The target is the urease accessory protein UreE from Bacillaceae, possibly a single domain of it: MIIEKIVTNIEQMAKEDLDKRHKEKVYLESAHLVKRIQRVTTDHGTEIGIRLKDPRDLVAGDVLFMDDKNMIIIDVLSDDLIIISPRSLQEMGTIAHQLGNRHLPAQFEEDEMLVQYDYLVEELLQELQIPFRREDRKVKQAFRHIGHSHES

The starting design is a 67-residue minibinder: MIEELKKIVRELIKKKKSFKITFEKDGKKSYIYVFANDDYAEDALEIALNYFRKNPEAKLIKITPLN

The predicted pose of the binder on its target:
Amino acid sequence: MIIEKIVTNIEQMAKEDLDKRHKEKVYLESAHLVKRIQRVTTDHGTEIGIRLKDPRDLVAGDVLFMDDKNMIIIDVLSDDLIIISPRSLQEMGTIAHQLGNRHLPAQFEEDEMLVQYDYLVEELLQELQIPFRREDRKVKQAFRHIGHSHES
Amino acid sequence: MIEELKKIVRELIKKKKSFKITFEKDGKKSYIYVFANDDYAEDALEIALNYFRKNPEAKLIKITPLN
């Protein structure tokens, strides 16, 4: 089976449409979400070639295939994360600036900043006394390094 | 778990002592740092309590003073 486009995302679907279908899953490491061309195997043993024409990354909950009774969806394996919970905009600004200077990729959810576990980040947060937790958690999208703006 | 957590940390917060909460969720260890050695200790504690309100399946393992 070759998949050339994403049908939809589960977050865009009504609950009744999700609930009426059996769900077959492709588990990916978050780093693999940037791979628009890859071969994967579902949790049922189905082999799928992903060959996306669109230049977008895969995201958690993307639907690769859907019919009346079944759907195949992307599910992302957990990352070892530092989840930073600043107590103010000033604390968020301080930590975002510090980690940005270290070229660390980050994601943001509401009042929180997410980075992959790094011992030096853990030490910095303790030194700055900014609240955080360490947790294995699924991300919706890959952590992307700010690459060069030039195409290769 | 929230009432258990509050009982254990009451004296630490009162004395402005920071601590690390070690807990288990989905079979994996996780950690929350609560910095309590300034006037904003209650804000930091509330962040941790809100996490456990949203994640009632989490199981407290231990609380370790940081200082």
């Amino acid at each position: 089976m070759i998949i050339e486009k994403i049908v939809t995302n589960i977050e865009q679907m009504a609950k009744e449409d999700l609930d009426k279908r059996h769900k077959e899953k492709v588990y990916l490491e978050s780093a693999h979400l940037v791979k628009r061309i890859q071969r994967v195997t579902t949790d049922h043993g189905t082999e799928i070639g992903i060959r996306l024409k669109d230049p977008r990354d895969l995201v958690a909950g993307d639907v690769l295939f859907m019919d009346d009774k079944n759907m195949i969806i992307i599910d992302v394996l957990s990352d070892d994360l530092i989840i930073i919970s600043p107590r103010s905009l000033q604390e968020m600004g301080t930590i975002a600036h510090q980690l940005g200077n270290r070229h660390l990729p980050a994601q943001f959810e509401e009042d929180e900043m997410l980075v992959q576990y790094d011992y030096l980040v853990e030490e910095l947060l303790q030194e700055l006394q900014i609240p955080f937790r360490r947790e294995d958690r699924k991300v919706k999208q890959a952590f992307r390094h700010i690459g060069h703006s030039h195409e290769s | 778990m929230i009432e258990e957590l509050k009982k254990i940390v009451r004296e630490l917060i009162k004395k402005k002592k920071s601590f690390k909460i070690t807990f288990e969720k989905d079979g994996k260890k996780s950690y929350i740092y609560v910095f309590a050695n300034d006037d904003y200790a209650e804000d930091a504690l509330e962040i941790a309590l809100n996490y456990f309100r949203k994640n009632p399946e989490a199981k407290l393992i231990k609380i370790t003073p940081l200082n």

The site centres on a target strand running from Phe132 to Asp136, along which the binder lays its second strand. Beside it are the target's Gln129–Pro131 loop, Gln126 on a helix and Arg87 on another loop. Throughout, residues numbered up to 67 are the binder's, and higher numbers are the target's.

Nothing here is measured: all structures and outcomes come from a model that predicts structure. Each round mutates the best design so far, called the reference, and is compared with it.

## Round 1: position 51

What does Tyr51Gln do in the binder's second helix? It comes out behind in the prediction. Tyr51 rests against the target's Arg133 and hydrogen-bonds to Glu135, whereas the glutamine variant cannot be placed reliably. Glutamine can also form hydrogen bonds, so the ring's shape and reach may be what is missing.

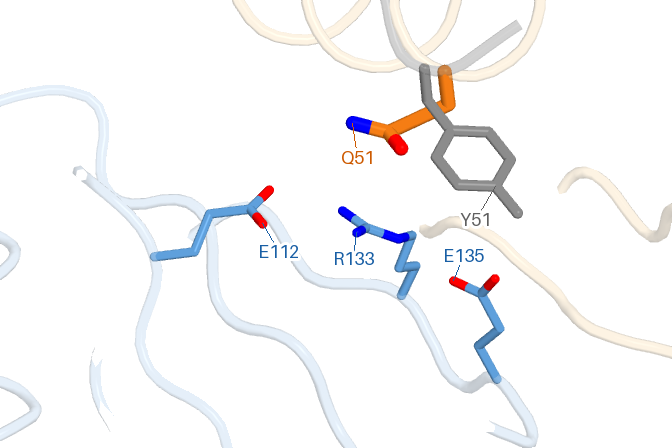
Tyr51Gln near Arg133 and Glu135, with the old side chain gray, the new one orange and target residues blue. Here and below, any dashes link polar atoms that lie close in one sampled model; a bond that most other predictions lack is treated as absent in the text.

## Round 2: position 35

How does Phe35Met fare in the loop after the second strand? The prediction puts it behind. Phe35 touches the target's Gln126 and the whole stretch from Gln129 to Phe132. Methionine is also hydrophobic but yields no dependable pose, suggesting that greasiness alone is not enough here.

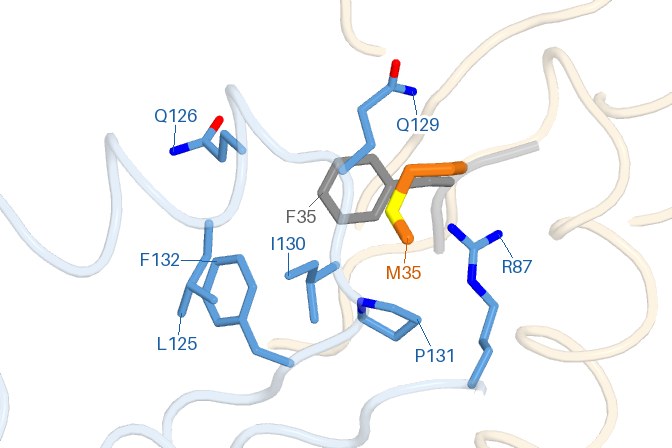
Phe35Met, overlaid on the earlier pose, beside target Gln126 and Gln129 to Phe132.

## Round 3: position 37

What follows from Asn37Met in the same loop? This variant comes out behind. Asn37 hydrogen-bonds to the target's Gln129, and with methionine the binder's placement becomes uncertain. Losing a polar partner for Gln129 is a plausible cause.

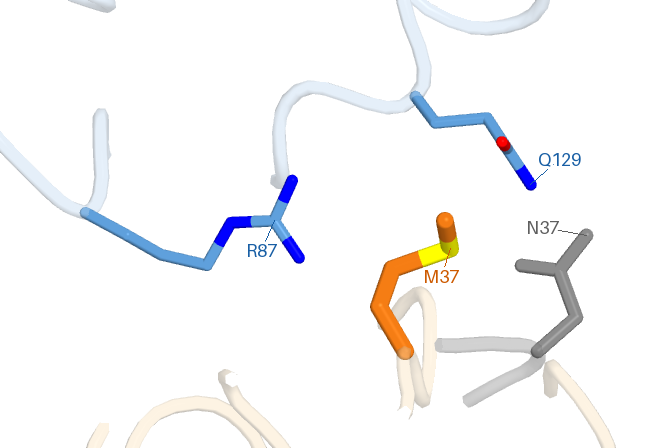
Asn37Met with target Arg87 and Gln129.

## Round 4: positions 32 and 38

Where do Ile32Val and Asp38Ser leave the design? Behind the reference in the prediction, and without a settled pose. Ile32, on the second strand, leans on the target's Arg133, while Asp38 in the loop forms a salt bridge with Arg87. Either the lost bulk or the lost charge could be responsible.

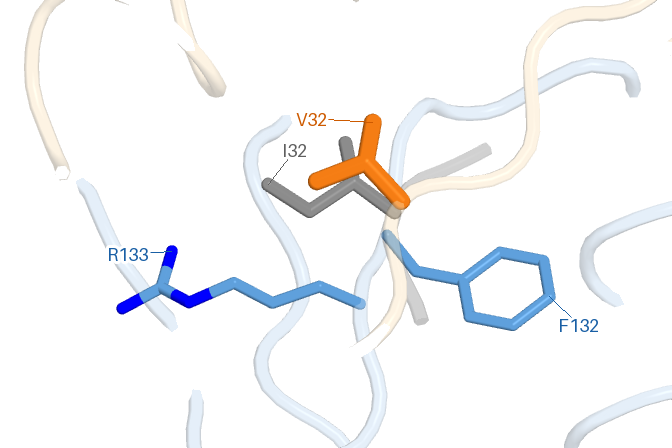
Ile32Val beside target Phe132 and Arg133.

## Round 5: position 44

What is the effect of Ala44Tyr in the second helix? The design falls behind in the prediction. Ala44 only grazes the target's Arg87 and Pro131, and no convincing complex emerges with tyrosine. The space between helix and target may be too narrow for a ring.

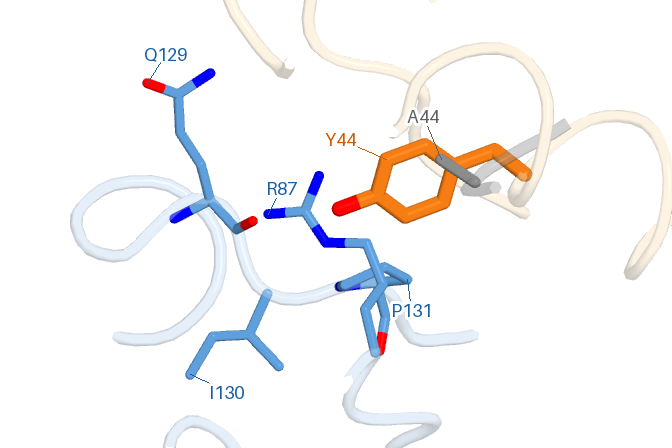
Ala44Tyr, overlaid on the earlier pose, near target Arg87 and Pro131.

## Round 6: positions 28, 40 and 51

How do Lys28Ser, Tyr40Glu and Tyr51Ile perform together? They come out behind, with the pose unresolved. In the reference, Lys28 forms a salt bridge with the target's Asp136, Tyr40 lies against Arg87, and Tyr51 engages Arg133 and Glu135. With both ends of the interface altered, no single mutation can be blamed.

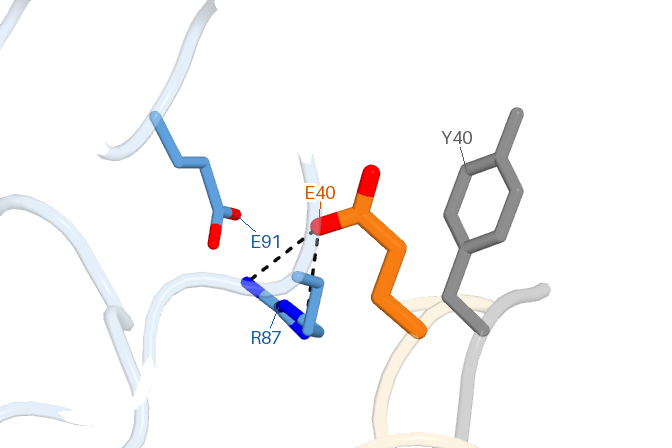
Tyr40Glu with target Arg87 and Glu91.

## Round 7: positions 18, 31 and 51

What about Ser18Thr, Tyr31Arg and Tyr51His? The prediction places the trio behind and offers no trustworthy pose. Ser18 has no steady contact to lose, but Tyr31 pairs its backbone with the target's Arg134 and rests against that residue. An arginine there might be repelled, although replacing Tyr51 could matter as much.

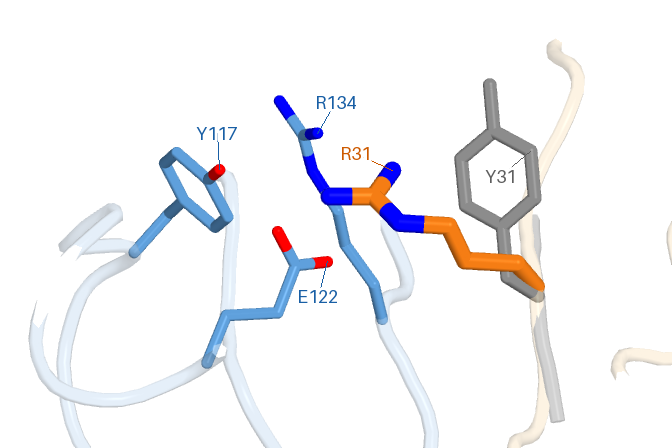
Tyr31Arg, overlaid on the earlier pose, among target Tyr117, Glu122 and Arg134.

## Round 8: positions 35, 37 and 44

What happens with Phe35Tyr, Asn37Ser and Ala44Ser? The variant comes out far ahead in the prediction and becomes the reference. Tyr35 keeps to the target's Gln129–Pro131 loop, giving up Gln126 and Phe132. Ser37 preserves the hydrogen bond to Gln129, and Ser44 still only brushes Arg87 and Pro131.

Elsewhere, Tyr31 gains packing and a hydrogen bond with the target's Glu122. That added anchor may explain the advance, but it cannot be traced to one mutation.

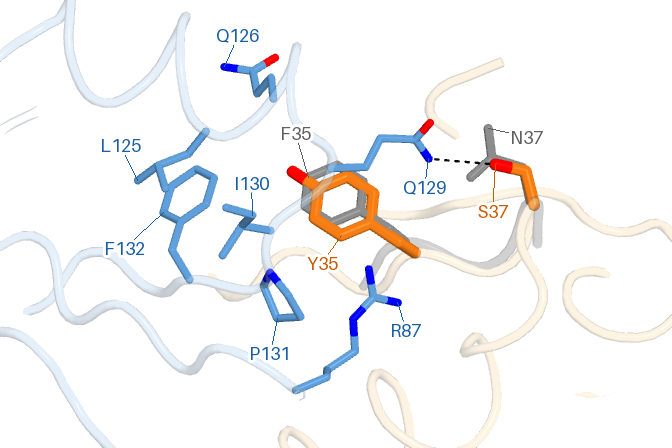
Phe35Tyr and Asn37Ser by target Gln129, Ile130 and Pro131.

## Round 9: position 37

How does this reference respond to Ser37Lys? The mutant comes out behind. Serine hydrogen-bonds to the target's Gln129, while lysine makes only glancing contact with it. In this version of the loop, the long side chain apparently offers nothing to replace the bond.

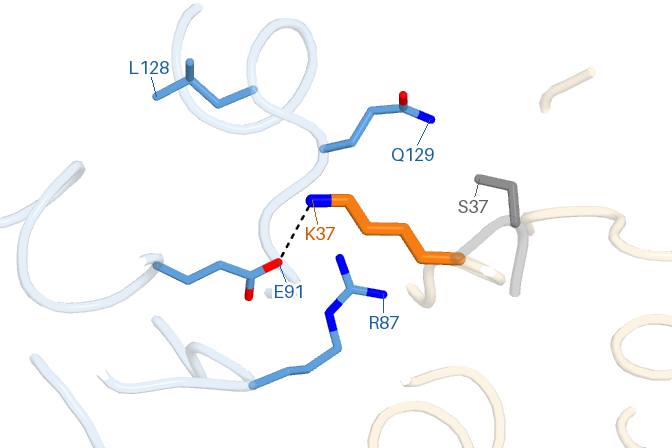
Ser37Lys near target Gln129 and Arg87, with the old binder overlaid on the new pose.

## Round 10: positions 30, 35 and 41

What do Ser30Leu, Tyr35Phe and Ala41Ser add up to? A design that lands behind in the prediction. Leu30 packs against the target's Glu135, which serine hardly reached. Phe35 regains Gln126 and Phe132 and adds a backbone hydrogen bond with Arg87, while position 41 stays out of contact. However, Tyr31 loses its hold on Glu122, which may outweigh these gains.

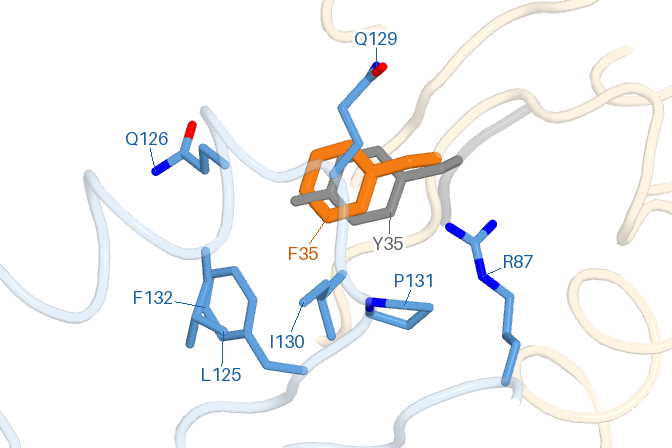
Tyr35Phe with target Arg87, Gln126 and Phe132.

## Round 11: positions 32, 43 and 44

How do Ile32Leu, Asp43Glu and Ser44Arg compare with the reference? They come out far behind, and the model cannot dock the binder with confidence. Ile32 normally contacts the target's Arg133, and Asp43 contacts Arg87. A bulky, positive Arg44 next to Arg87 is a reasonable suspect, though it is not tested alone.

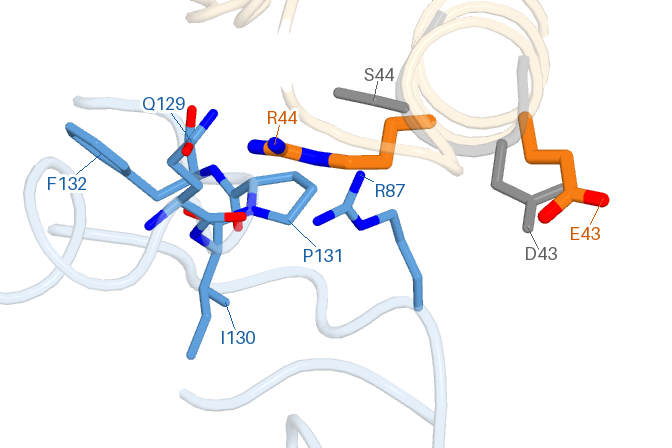
Ser44Arg and Asp43Glu, overlaid on the earlier pose, near target Arg87 and Pro131.

## Round 12: positions 33 and 35

What if Tyr33Phe and Tyr35Phe each remove a hydroxyl? The pair comes out ahead in the prediction and is carried forward. Phe33, on the second strand, retains the packing against the target's Gln126 and Phe132 and the backbone pairing with Phe132. Phe35 extends its contacts to those same residues. Broader packing may help, but Tyr35Phe also features in round 10, so its value is unclear.

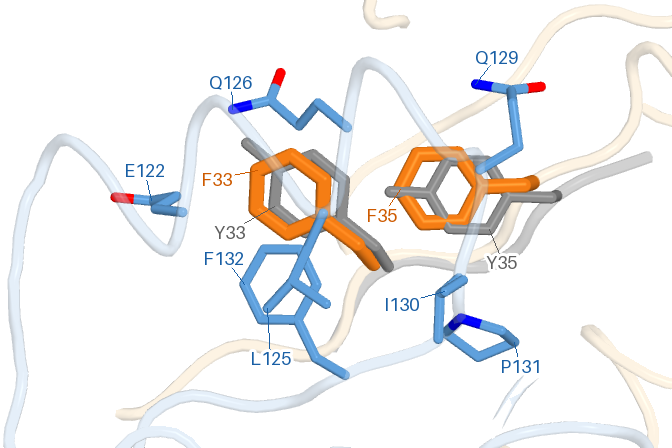
Tyr33Phe and Tyr35Phe beside target Gln126, Pro131 and Phe132.

## Round 13: positions 31, 35 and 40

Where do Tyr31Trp, Phe35Gln and Tyr40Asp lead? Far behind in the prediction, with no reliable complex. Tyr31 hydrogen-bonds to the target's Glu122 and Arg134, Phe35 covers the Gln129–Pro131 loop, and Tyr40 holds Arg87 through packing and a backbone hydrogen bond. Disturbing these aromatic contacts together probably removes too much support.

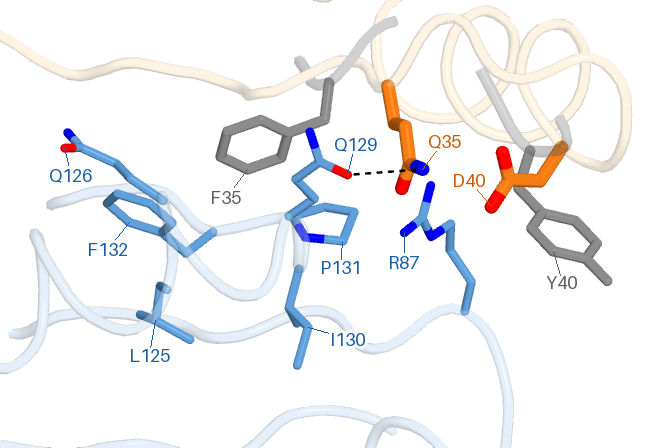
Phe35Gln and Tyr40Asp with target Arg87, Gln129 and Pro131.

## Round 14: position 44

What does Ser44Asn do on its own? It comes out far behind. Asparagine forms a hydrogen bond to the target's Arg87, which serine only skimmed, but Tyr40 and Asp43 both lose their contacts with that arginine. The new bond seems to come at the expense of a more valuable arrangement.

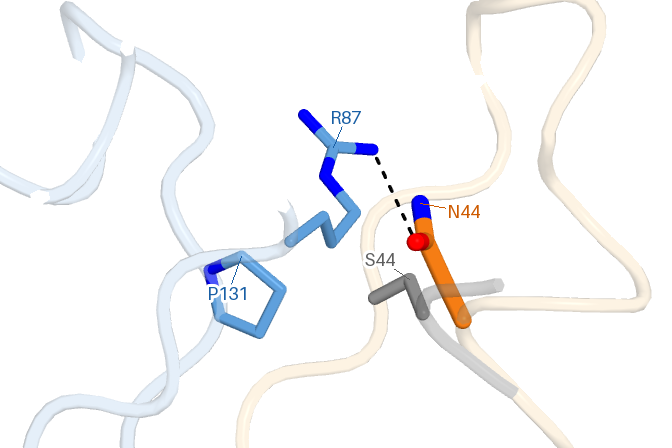
Ser44Asn beside target Arg87 and Pro131.

## Round 15: position 33

How does the second strand take Phe33Thr? The prediction puts this variant ahead, making it the reference. Thr33 loses the target's Gln126 but keeps the packing and backbone pairing with Phe132, and its hydroxyl adds a hydrogen bond to that residue's backbone. Tyr31 now also rests on Phe132, giving up its packing on Glu122 and a hydrogen bond to Arg134. The added bond and threonine's preference for strands may both contribute.

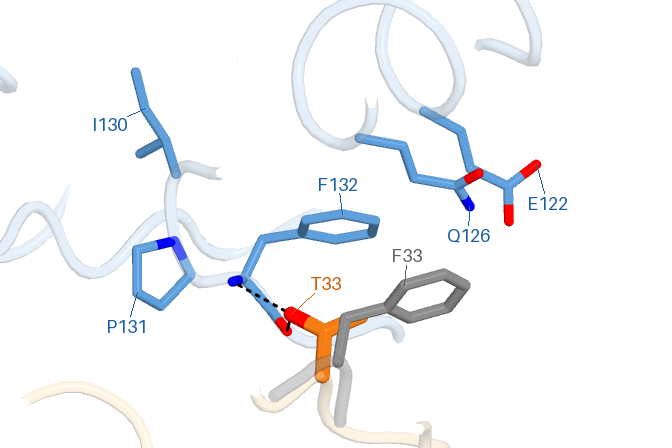
Phe33Thr with target Glu122, Gln126 and Phe132.

## Round 16: position 35

What comes of exchanging rings with Phe35His? The design drops far behind in the prediction. Phenylalanine spans the target's Gln126 and Gln129 to Phe132, whereas histidine keeps no lasting contact. Its more polar ring may be a poor match for the surface around Ile130 and Pro131.

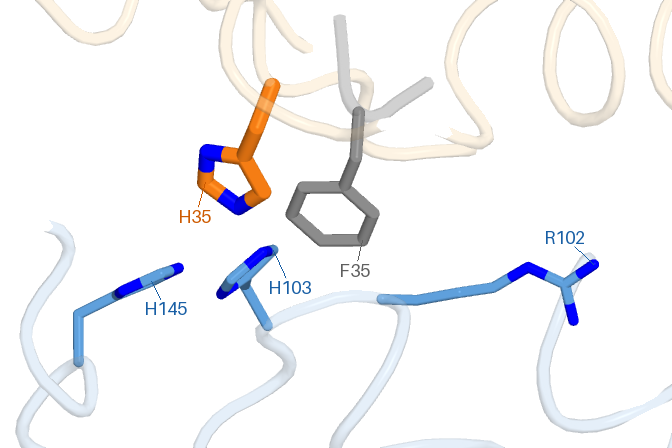
Phe35His with target Arg102, His103 and His145, the old binder overlaid on the new pose.

## Round 17: positions 33, 35 and 37

How do Thr33Tyr, Phe35Ala and Ser37Lys fare as a set? They come out ahead in the prediction, and all three are kept. Tyr33 retains the backbone pairing with the target's Phe132, reaches Gln126 and hydrogen-bonds to Gln129. Ala35 still touches Gln129 to Pro131, and Lys37 lies against Gln129 with a backbone hydrogen bond. Ser18 and the backbone of Ala36 also gain bonds to Gln129, and Lys20 forms a salt bridge with Glu122.

A smaller residue 35 may let the binder close around Gln129. That could explain why Lys37 fits here but not in round 9, though no variant isolates the effect.

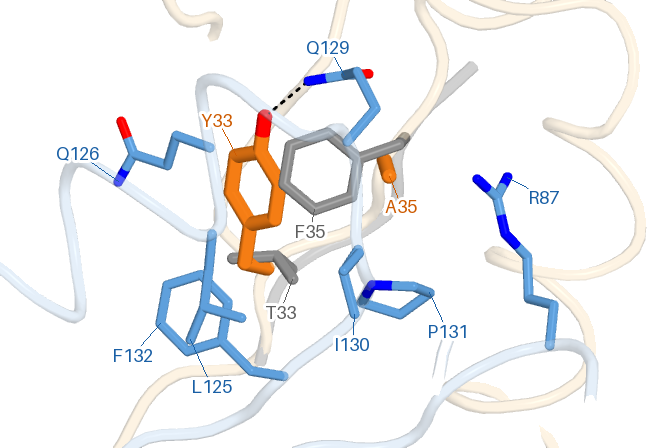
Phe35Ala and Thr33Tyr by target Gln126, Gln129 and Phe132.

## Round 18: positions 44 and 66

What is the result of Ser44Thr with Leu66Val? The pair comes out behind. Thr44 keeps the hydrogen bond that Ser44 now makes to the target's Arg87 and adds contact with Pro131, while residue 66 only skirts Gln126 either way. Lys28 gains a salt bridge with Asp136, but Ala35 loses Pro131 and Tyr40 loses Arg87. Threonine's extra methyl may crowd these neighbours.

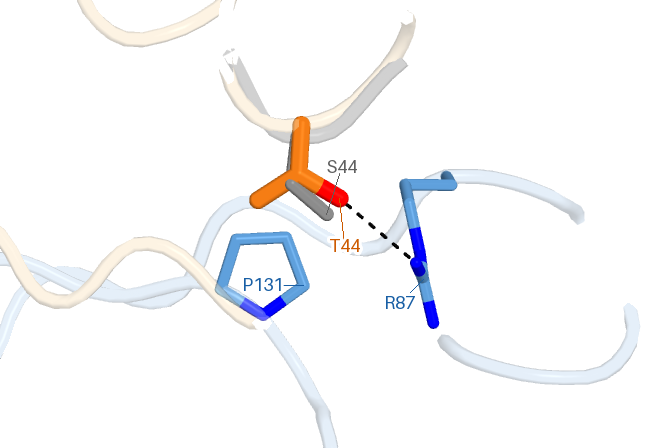
Ser44Thr with target Arg87 and Pro131.

## Round 19: positions 20 and 44

What do Lys20Arg and Ser44Trp bring? The prediction leaves them far behind. On the first strand, Arg20 scarcely meets the target's Glu122, so the salt bridge is gone. Trp44 trades the bond to Arg87 for packing along Gln129 to Pro131, while Ser18 and Tyr33 lose their bonds to Gln129, and Tyr31 shifts its packing from Phe132 to Glu122. The added bulk apparently cannot repay the lost polar contacts.

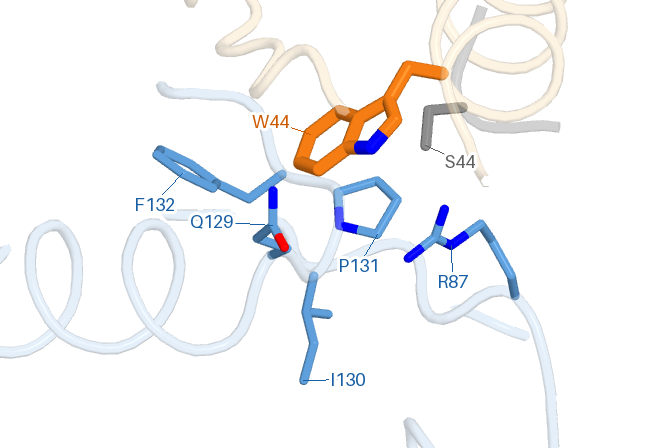
Ser44Trp near target Arg87, Gln129 and Pro131.

## What the target wants

The best design overall is that of round 17: MIEELKKIVRELIKKKKSFKITFEKDGKKSYIYVAAKDDYAEDSLEIALNYFRKNPEAKLIKITPLN

It differs from the start by Phe35Ala, Asn37Lys and Ala44Ser, and comes out far ahead of it in the prediction, with a confidently modelled interface.

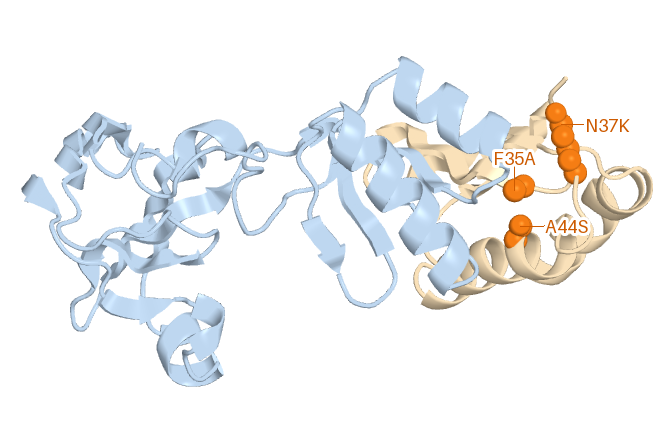
The final complex, with the target pale blue, the binder pale orange and side chains that differ from the start as orange spheres.

The predictions favor a binder strand whose positions 31 and 33 pair with the backbone of the target's Arg134 and Phe132. Tyr31 also reaches Glu122, as does Lys20, and Ile32 rests on Arg133. Position 33 accepts tyrosine, phenylalanine or threonine. Tyrosine is preferred at 51, against Arg133 and Glu135, with Lys25 supplying a positive partner for Glu135.

Around the target's Gln129, the predictions favor hydrogen-bond partners and a loop whose residues are chosen together. Phenylalanine or tyrosine at 35 works with Ser37, while alanine works alongside Tyr33 and Lys37. The target's Arg87 is best served by the negative Asp38 and Asp43, the ring of Tyr40 and a small serine at 44.

The predictions argue against methionine or histidine at 35, methionine at 37 and every residue larger than serine tried at 44. They also disfavor gaining a local contact at the cost of the networks around Arg87, Glu122 or Gln129.